# Interface mutations in a minibinder against a Piscirickettsia salmonis STAS domain protein

The target was the STAS domain protein from Piscirickettsia salmonis.

Target sequence: MVMQQQCFDQAEHQAELAKSESTTGFALKGEISFKTVNGLWQQSLVLFADMSGEAGDDLQVDLAQVTLLDSAGLGLLVAWKKWAQARQLVVCYRAAPTSVKTLAVVNRVSLILAL

Starting binder sequence: SKRREKLEKEHSKIAKEFFKLFGEHPELEFVEDTAEEAMDPFFEAKNDDDIEEALKNAKKKLKKIKKKVNQ

Predicted structure:
């Protein structure tokens, strides 16, 4: 039994989508990957529901606290863009780490995501 | 765990191919629509069986769209 057993799982752990206290938007945190995008999508269905009432509204998503994002995570960002378009919302991704920007360039979606 | 790892690698490959097509053909709405249709079930998956089924369907859509783009 490893005494750091649950702590190292937490280090790889849980992505979080939360309403930002310092802005009128949201913050995406942690590992945004194959393991976590399903849960994040479900959370966004609840959290973004308040945004569905106003055309042209801005949906701000801060990426500064993303620690890892893979191709599944990139897919989540693209899916949120398309979800918002169907609702006449504009998604703005802010403060993306260099690793996220690099992945978007390599996968040719940096312009679509405005990263 | 071995099943989940295989599904993760397969998902990564398929997603990268859709992104590449999407980036190379940004004006082709059917590429975007097909990618969305292929990947939406993945976000709704509740277990590895659902993930595997979504990936099988995505592979079929990817093959079809590659053929259409390369005409």
């Amino acid at each position: 039994m490893v005494m750091q057993q649950q702590c190292f799982d937490q280090a790889e752990h849980q992505a979080e989508l939360a309403k930002s206290e310092s802005t009128t938007g949201f913050a995406l945190k942690g590992e945004i990957s194959f393991k976590t995008v399903n849960g994040l999508w479900q959370q966004s269905l609840v959290l973004f529901a308040d945004m569905s009432g106003e055309a042209g509204d801005d949906l701000q998503v801060d990426l500064a606290q993303v620690t890892l994002l893979d191709s599944a995570g990139l897919g989540l960002l693209v899916a949120w863009k398309k979800w918002a378009q169907a609702r006449q919302l504009v998604v703005c991704y802010r403060a993306a780490p260099t690793s996220v920007k690099t992945l978007a360039v390599v996968n040719r979606v940096s312009l679509i995501l405005a990263l | 765990s071995k099943r989940r790892e295989k599904l993760e690698k397969e998902h990564s490959k398929i997603a990268k191919e859709f992104f590449k097509l999407f980036g190379e053909h940004p004006e082709l709405e059917f590429v975007e629509d097909t990618a969305e249709e292929a990947m939406d079930p993945f976000f709704e998956a509740k277990n590895d069986d659902d993930i595997e089924e979504a990936l099988k369907n995505a592979k079929k859509k990817l093959k079809k769209i590659k053929k259409k783009v390369n005409q």

All structures and binding effects described here were predicted by computation, and none was measured.

## Trial 1: E36->V

E36->V on the binder raised predicted binding relative to the starting design, the first baseline. In helix 2, E36 had lain against target K82 and formed a salt bridge with it. Valine kept the packing, while binder D33 replaced E32 as a salt-bridge partner of K82, and binder F42 lost contact with target F34. A small nonpolar residue may suit the lysine's aliphatic stem when a neighbor pairs with its charge. This variant became the baseline.

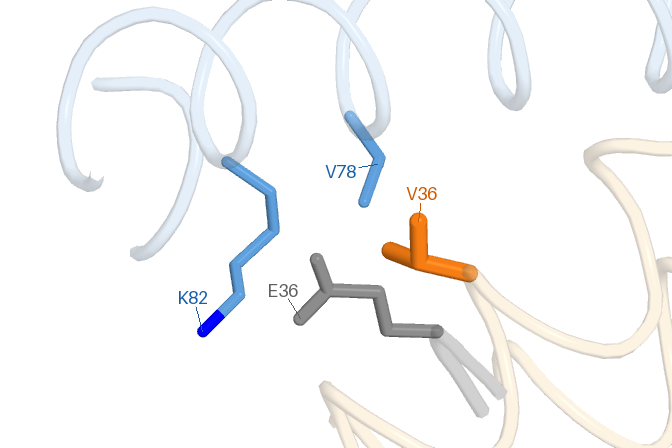
E36->V beside target V78 and K82, with the old side chain in gray, the new one in orange and target residues in blue. Here and below, any dashes link polar atoms that lie close in one sampled model; the text counts only contacts that most of the models share.

## Trial 2: L7->F/I51->F

The L7->F/I51->F variant was predicted to bind about as tightly as the baseline. Binder position 7 still only grazed target F34, and position 51 still rested against it. Binder F42 gained a backbone hydrogen bond to target N38, but the larger rings apparently added little, and neither was kept.

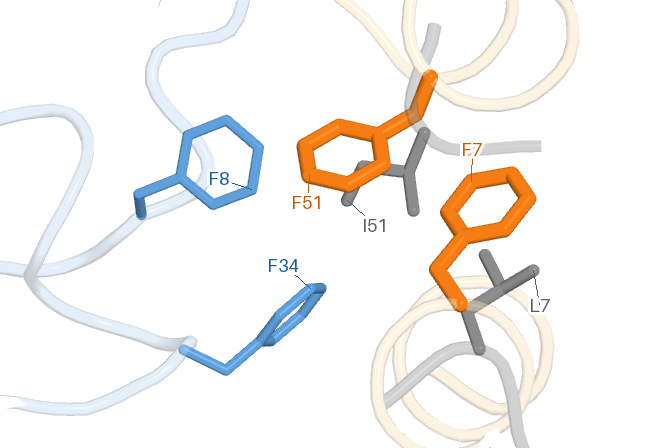
L7->F/I51->F with target F8 and F34.

## Trial 3: F43->T

With F43->T, predicted affinity worsened sharply. Binder F43 had nestled among target V37, W41, G75, L76 and A79, with a backbone hydrogen bond to N38. The variant could not be placed reliably, leaving its contacts unknown, but threonine was probably too small and polar for this hydrophobic pocket. F43 was retained.

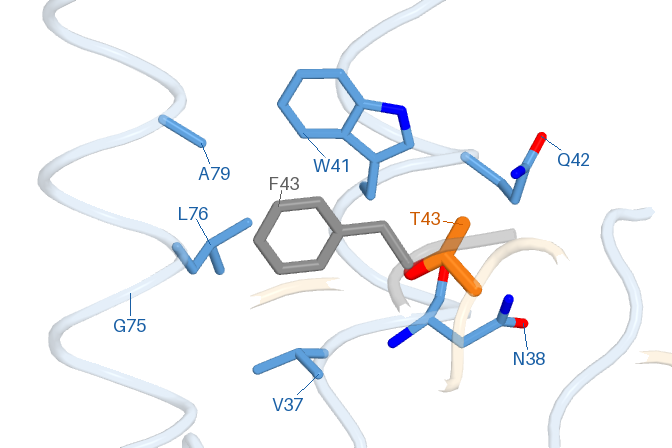
F43->T laid onto the earlier design's pose, with target V37, N38, W41, Q42, G75, L76 and A79.

## Trial 4: D40->L

D40->L moved computed binding above the baseline. Aspartate had scarcely reached target A79, whereas leucine lay against target W41, plausibly giving the indole ring a more suitable, nonpolar neighbor. Binder V36 and M39 also gained packing against target A79 and G75, respectively, and binder E32 formed a salt bridge with target K81. Binder K16 lost contact with target S71. The mutation was carried forward with E36->V.

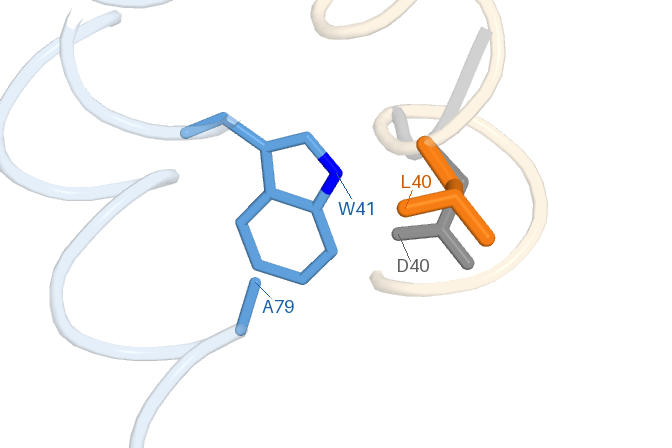
D40->L with target W41 and A79.

## Trial 5: H11->Y

The H11->Y variant was expected to bind less tightly than the baseline. Both rings sat against target F34 and A72 from binder helix 1, so the contacts did not explain the decline. Histidine stayed.

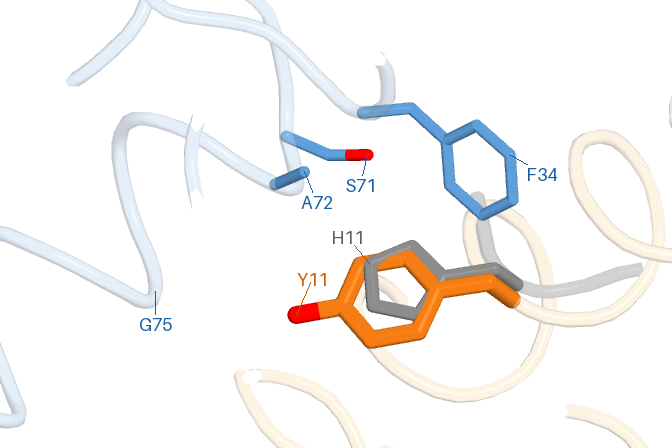
H11->Y with target F34, S71, A72 and G75.

## Trial 6: L40->Y

After L40->Y, modelled affinity was maintained. Tyrosine met target W41 as leucine had, although the salt bridge from binder E32 to target K81 disappeared. The W41 surface seemed to accept either an aliphatic or an aromatic partner. The baseline kept L40.

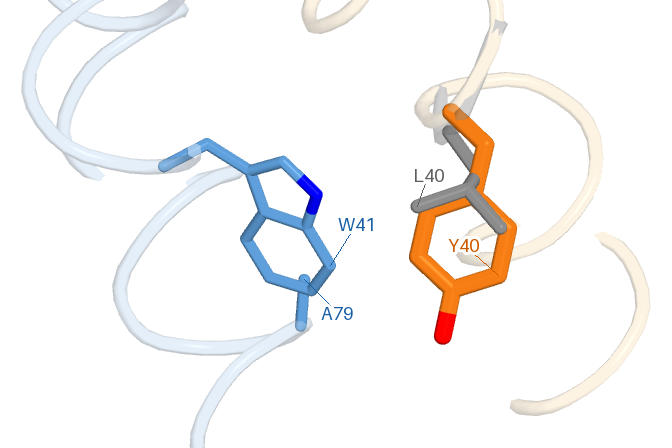
L40->Y with target W41 and A79.

## Trial 7: F22->N/F42->R

F22->N/F42->R sent predicted binding far below the baseline. Binder F22 had covered the hydrophobic target residues V78, V109 and I112; asparagine instead hydrogen-bonded to the backbone of target N107. Binder R42 made a backbone hydrogen bond to target N38, which F42 had only brushed.

The binder also shifted. Its H11 left target F34 and A72, its K9 and S12 met F34, and its E32 reached target I112. Loss of nonpolar packing at position 22 was a plausible cause of the decline, but the two mutations were not separated. Both were dropped.

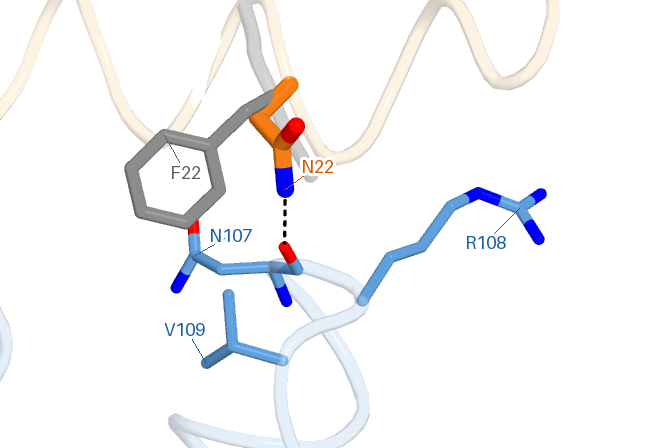
F22->N with target N107, R108 and V109, the old binder laid onto the new pose.

## Trial 8: E32->D/F43->V

The E32->D/F43->V variant was predicted to bind far less tightly than the baseline. Valine retained packing with target W41 and L76 and the backbone hydrogen bond to N38, but no longer reached V37, G75 or A79. Binder D32 formed a salt bridge with target K82 instead of K81, and binder S12 lost its hydrogen bond to target S71. An underfilled pocket probably contributed, although this trial could not apportion the loss. Neither mutation was kept.

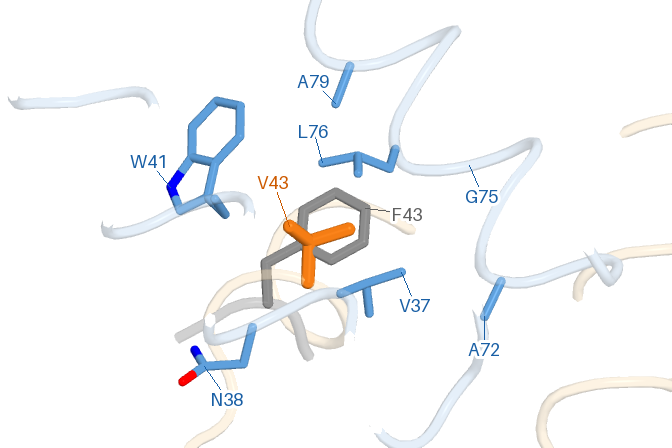
F43->V with target V37, N38, W41, A72, G75, L76 and A79.

## Trial 9: A15->S

With A15->S, computed affinity held steady. Both alanine and serine at this helix 1 position made only glancing contact with target S71, and the added hydroxyl found no hydrogen-bond partner on the target. A15 remained.

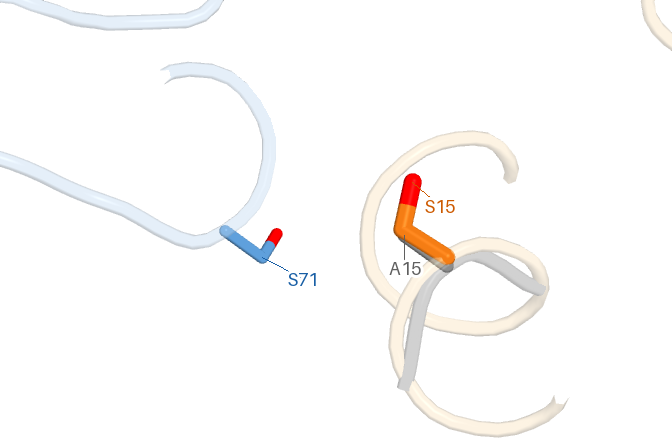
A15->S beside target S71.

## Trial 10: E32->D

E32->D alone lowered predicted binding relative to the baseline. Glutamate had paired with target K81 and lain along K82, while aspartate made no persistent target contact. The salt bridge from binder D33 to target K82 and the packing of binder V36 against target A79 were also lost. Since the charge was unchanged, the shorter reach was the likely cause. E32 was retained.

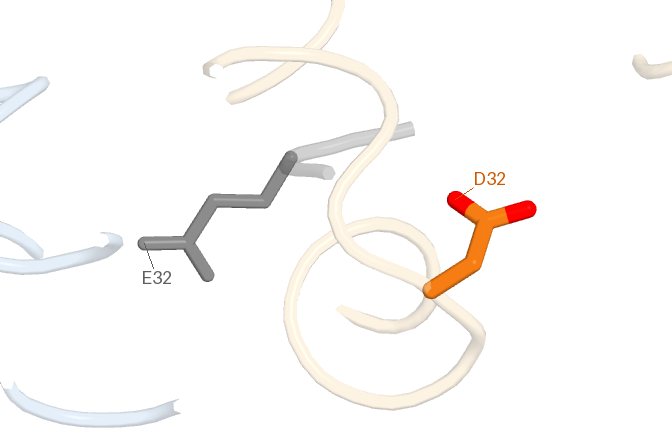
E32->D with the old binder laid onto the new pose and no target residue near enough to draw.

## Trial 11: S12->T

The S12->T variant was modelled as binding about as tightly as the baseline. Serine had hydrogen-bonded to target S71, which threonine merely skimmed, suggesting that the serine's bond contributed little. The mutation was not adopted.

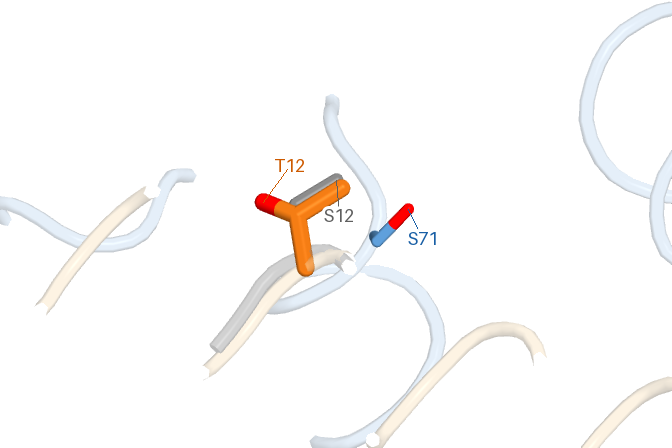
S12->T beside target S71.

## Trial 12: F19->K/F42->L

After F19->K/F42->L, predicted affinity fell steeply. Binder F19 had been seated among target S71, L74, G75, N107 and V109, whereas binder F42 had hardly touched target N38. No dependable pose emerged for the variant. Placing a charge in the site of the F19 ring was the more likely cause, though neither mutation was tested alone. The baseline was unchanged.

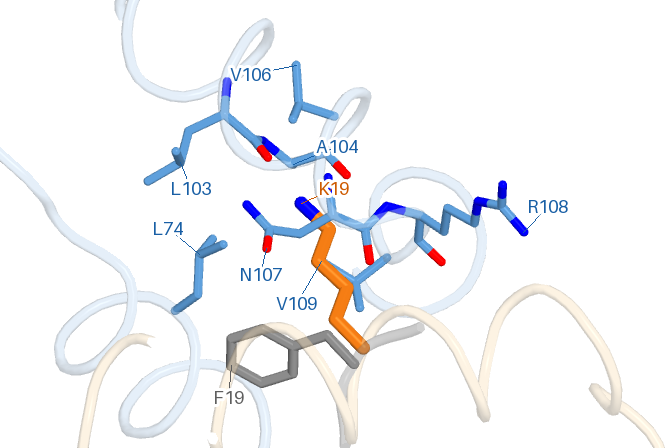
F19->K laid onto the earlier design's pose, with target residues including L74, N107 and V109.

## Trial 13: N47->D

N47->D left computed binding level with the baseline. Neither residue at this binder loop position made lasting contact with the target, so the new charge presumably had little to act on. N47 stayed.

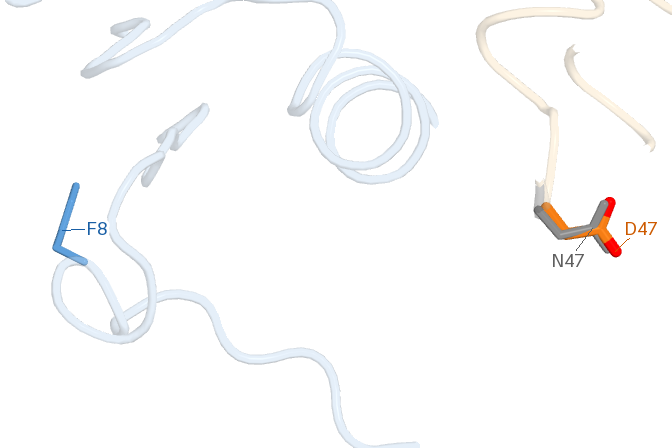
N47->D with target F8.

## Trial 14: E24->W/F43->M

The E24->W/F43->M variant was expected to bind less tightly than the baseline. Tryptophan leaned against target R108 in place of the glutamate's salt bridge, while methionine preserved all the target partners of binder F43. The lost charge pair, the exchange of a rigid ring for a flexible chain, or both could have been responsible. Neither mutation was carried forward.

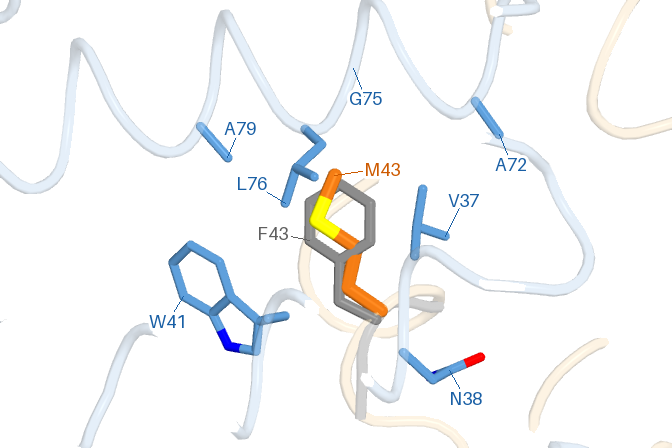
F43->M with target V37, N38, W41, A72, G75, L76 and A79.

## Trial 15: S12->D/F22->L

With S12->D/F22->L, predicted affinity improved greatly. Aspartate kept the hydrogen bond to target S71, and leucine stayed against target V109 and I112 while giving up V78. A carboxylate may accept a stronger hydrogen bond, and leucine may fit the patch more comfortably, but the contacts alone did not explain so large a gain, and neither mutation could be credited separately. Both joined V36 and L40 in the new baseline.

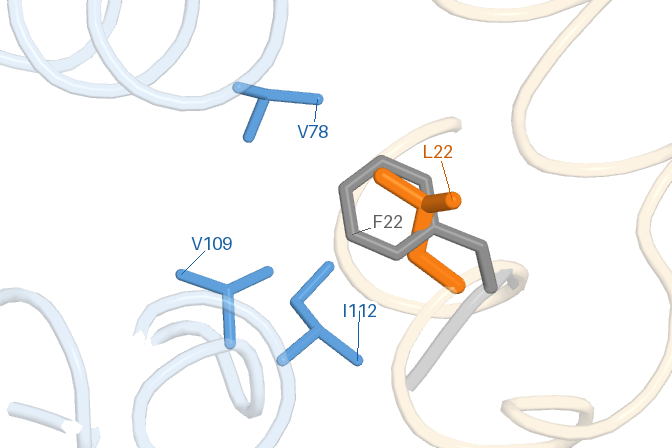
F22->L with target V78, V109 and I112.

## Trial 16: E32->F

E32->F left modelled binding about equal to the new baseline. The salt bridge to target K81 gave way to packing across target V78, K81 and K82, and binder R4 gained contact with target F34. Broader packing may have offset the lost charge pair, consistent with reach mattering more than charge here. E32 was kept.

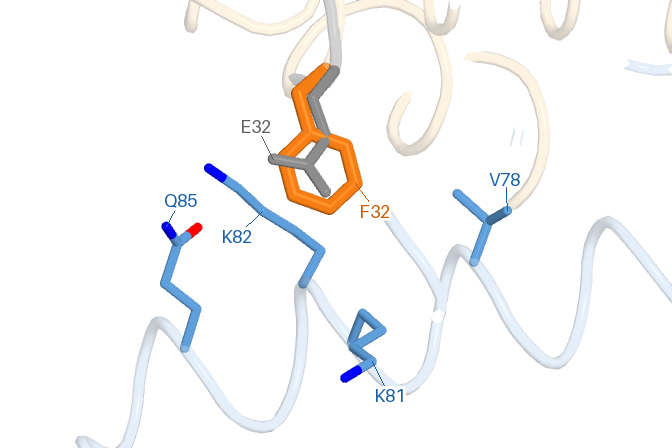
E32->F with target V78, K81, K82 and Q85.

## Trial 17: E44->W

The E44->W variant was predicted to bind about as tightly as the baseline. Glutamate had lightly touched target N38, W41 and Q42, whereas tryptophan spread over W41, Q42 and L45. However, binder F43 lost its contact with target G75 and its backbone hydrogen bond to target N38, which may have cancelled any benefit. E44 remained.

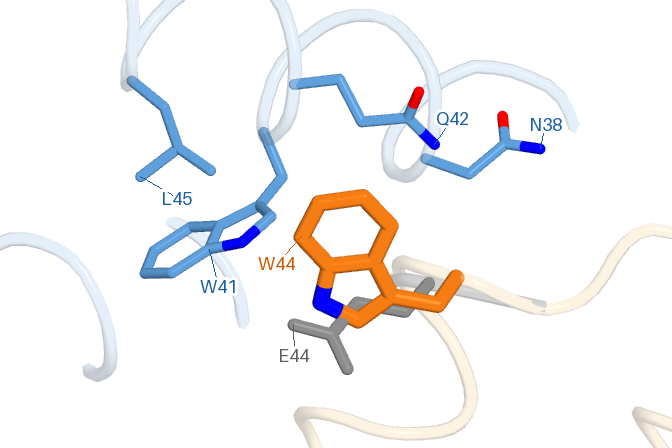
E44->W with target N38, W41, Q42 and L45.

## Trial 18: F43->E

After F43->E, computed affinity was far worse. Glutamate still contacted target V37, N38, W41 and L76 and added a hydrogen bond to the L76 backbone, but it missed G75 and A79. Binder E29 and E32 also lost contacts with target K82, as did binder V36 with target A79. The cost of burying a carboxylate in a nonpolar pocket probably outweighed the new bond, and F43 was retained.

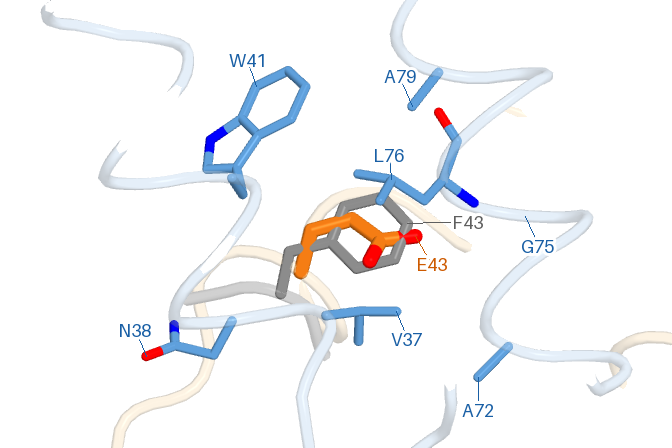
F43->E with target V37, N38, W41, A72, G75, L76 and A79.

## Final design: S12->D/F22->L/E36->V/D40->L

The best design overall was the baseline set in trial 15. It had a confidently modelled interface and was predicted to bind far better than the starting design.

Final binder sequence: SKRREKLEKEHDKIAKEFFKLLGEHPELEFVEDTAVEAMLPFFEAKNDDDIEEALKNAKKKLKKIKKKVNQ

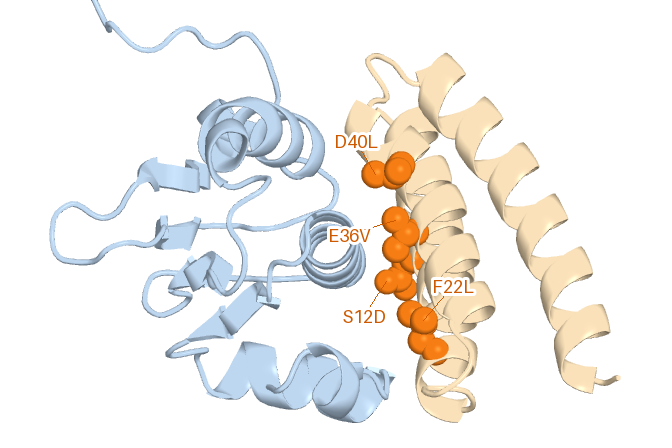
The whole final complex, with the target in pale blue, the binder in pale orange and the S12->D/F22->L/E36->V/D40->L side chains as orange spheres.

The predictions favored an interface built around two binder phenylalanines: F43 in the pocket lined by target V37, W41, G75, L76 and A79, and, on less direct evidence, F19 against target L74, G75 and V109. Around them, they favored valine at binder position 36 beside target A79 and K82, and leucine or tyrosine at 40 against target W41. Binder D12 and L22 were favored as a pair, providing a hydrogen bond to target S71 and aliphatic cover for target V109 and I112.

At the edges, the predictions preferred histidine to tyrosine at binder position 11, and at 32 a side chain able to reach target K81, either glutamate or phenylalanine. The best design also paired binder E24 with target R108, and binder E29 and D33 with target K82. The predictions disfavored small polar or charged residues at binder position 43 and aspartate at 32, along with the double mutants that put polar or charged residues at 19 or 22. Extra aromatic bulk at binder positions 7, 44 and 51 brought no predicted gain.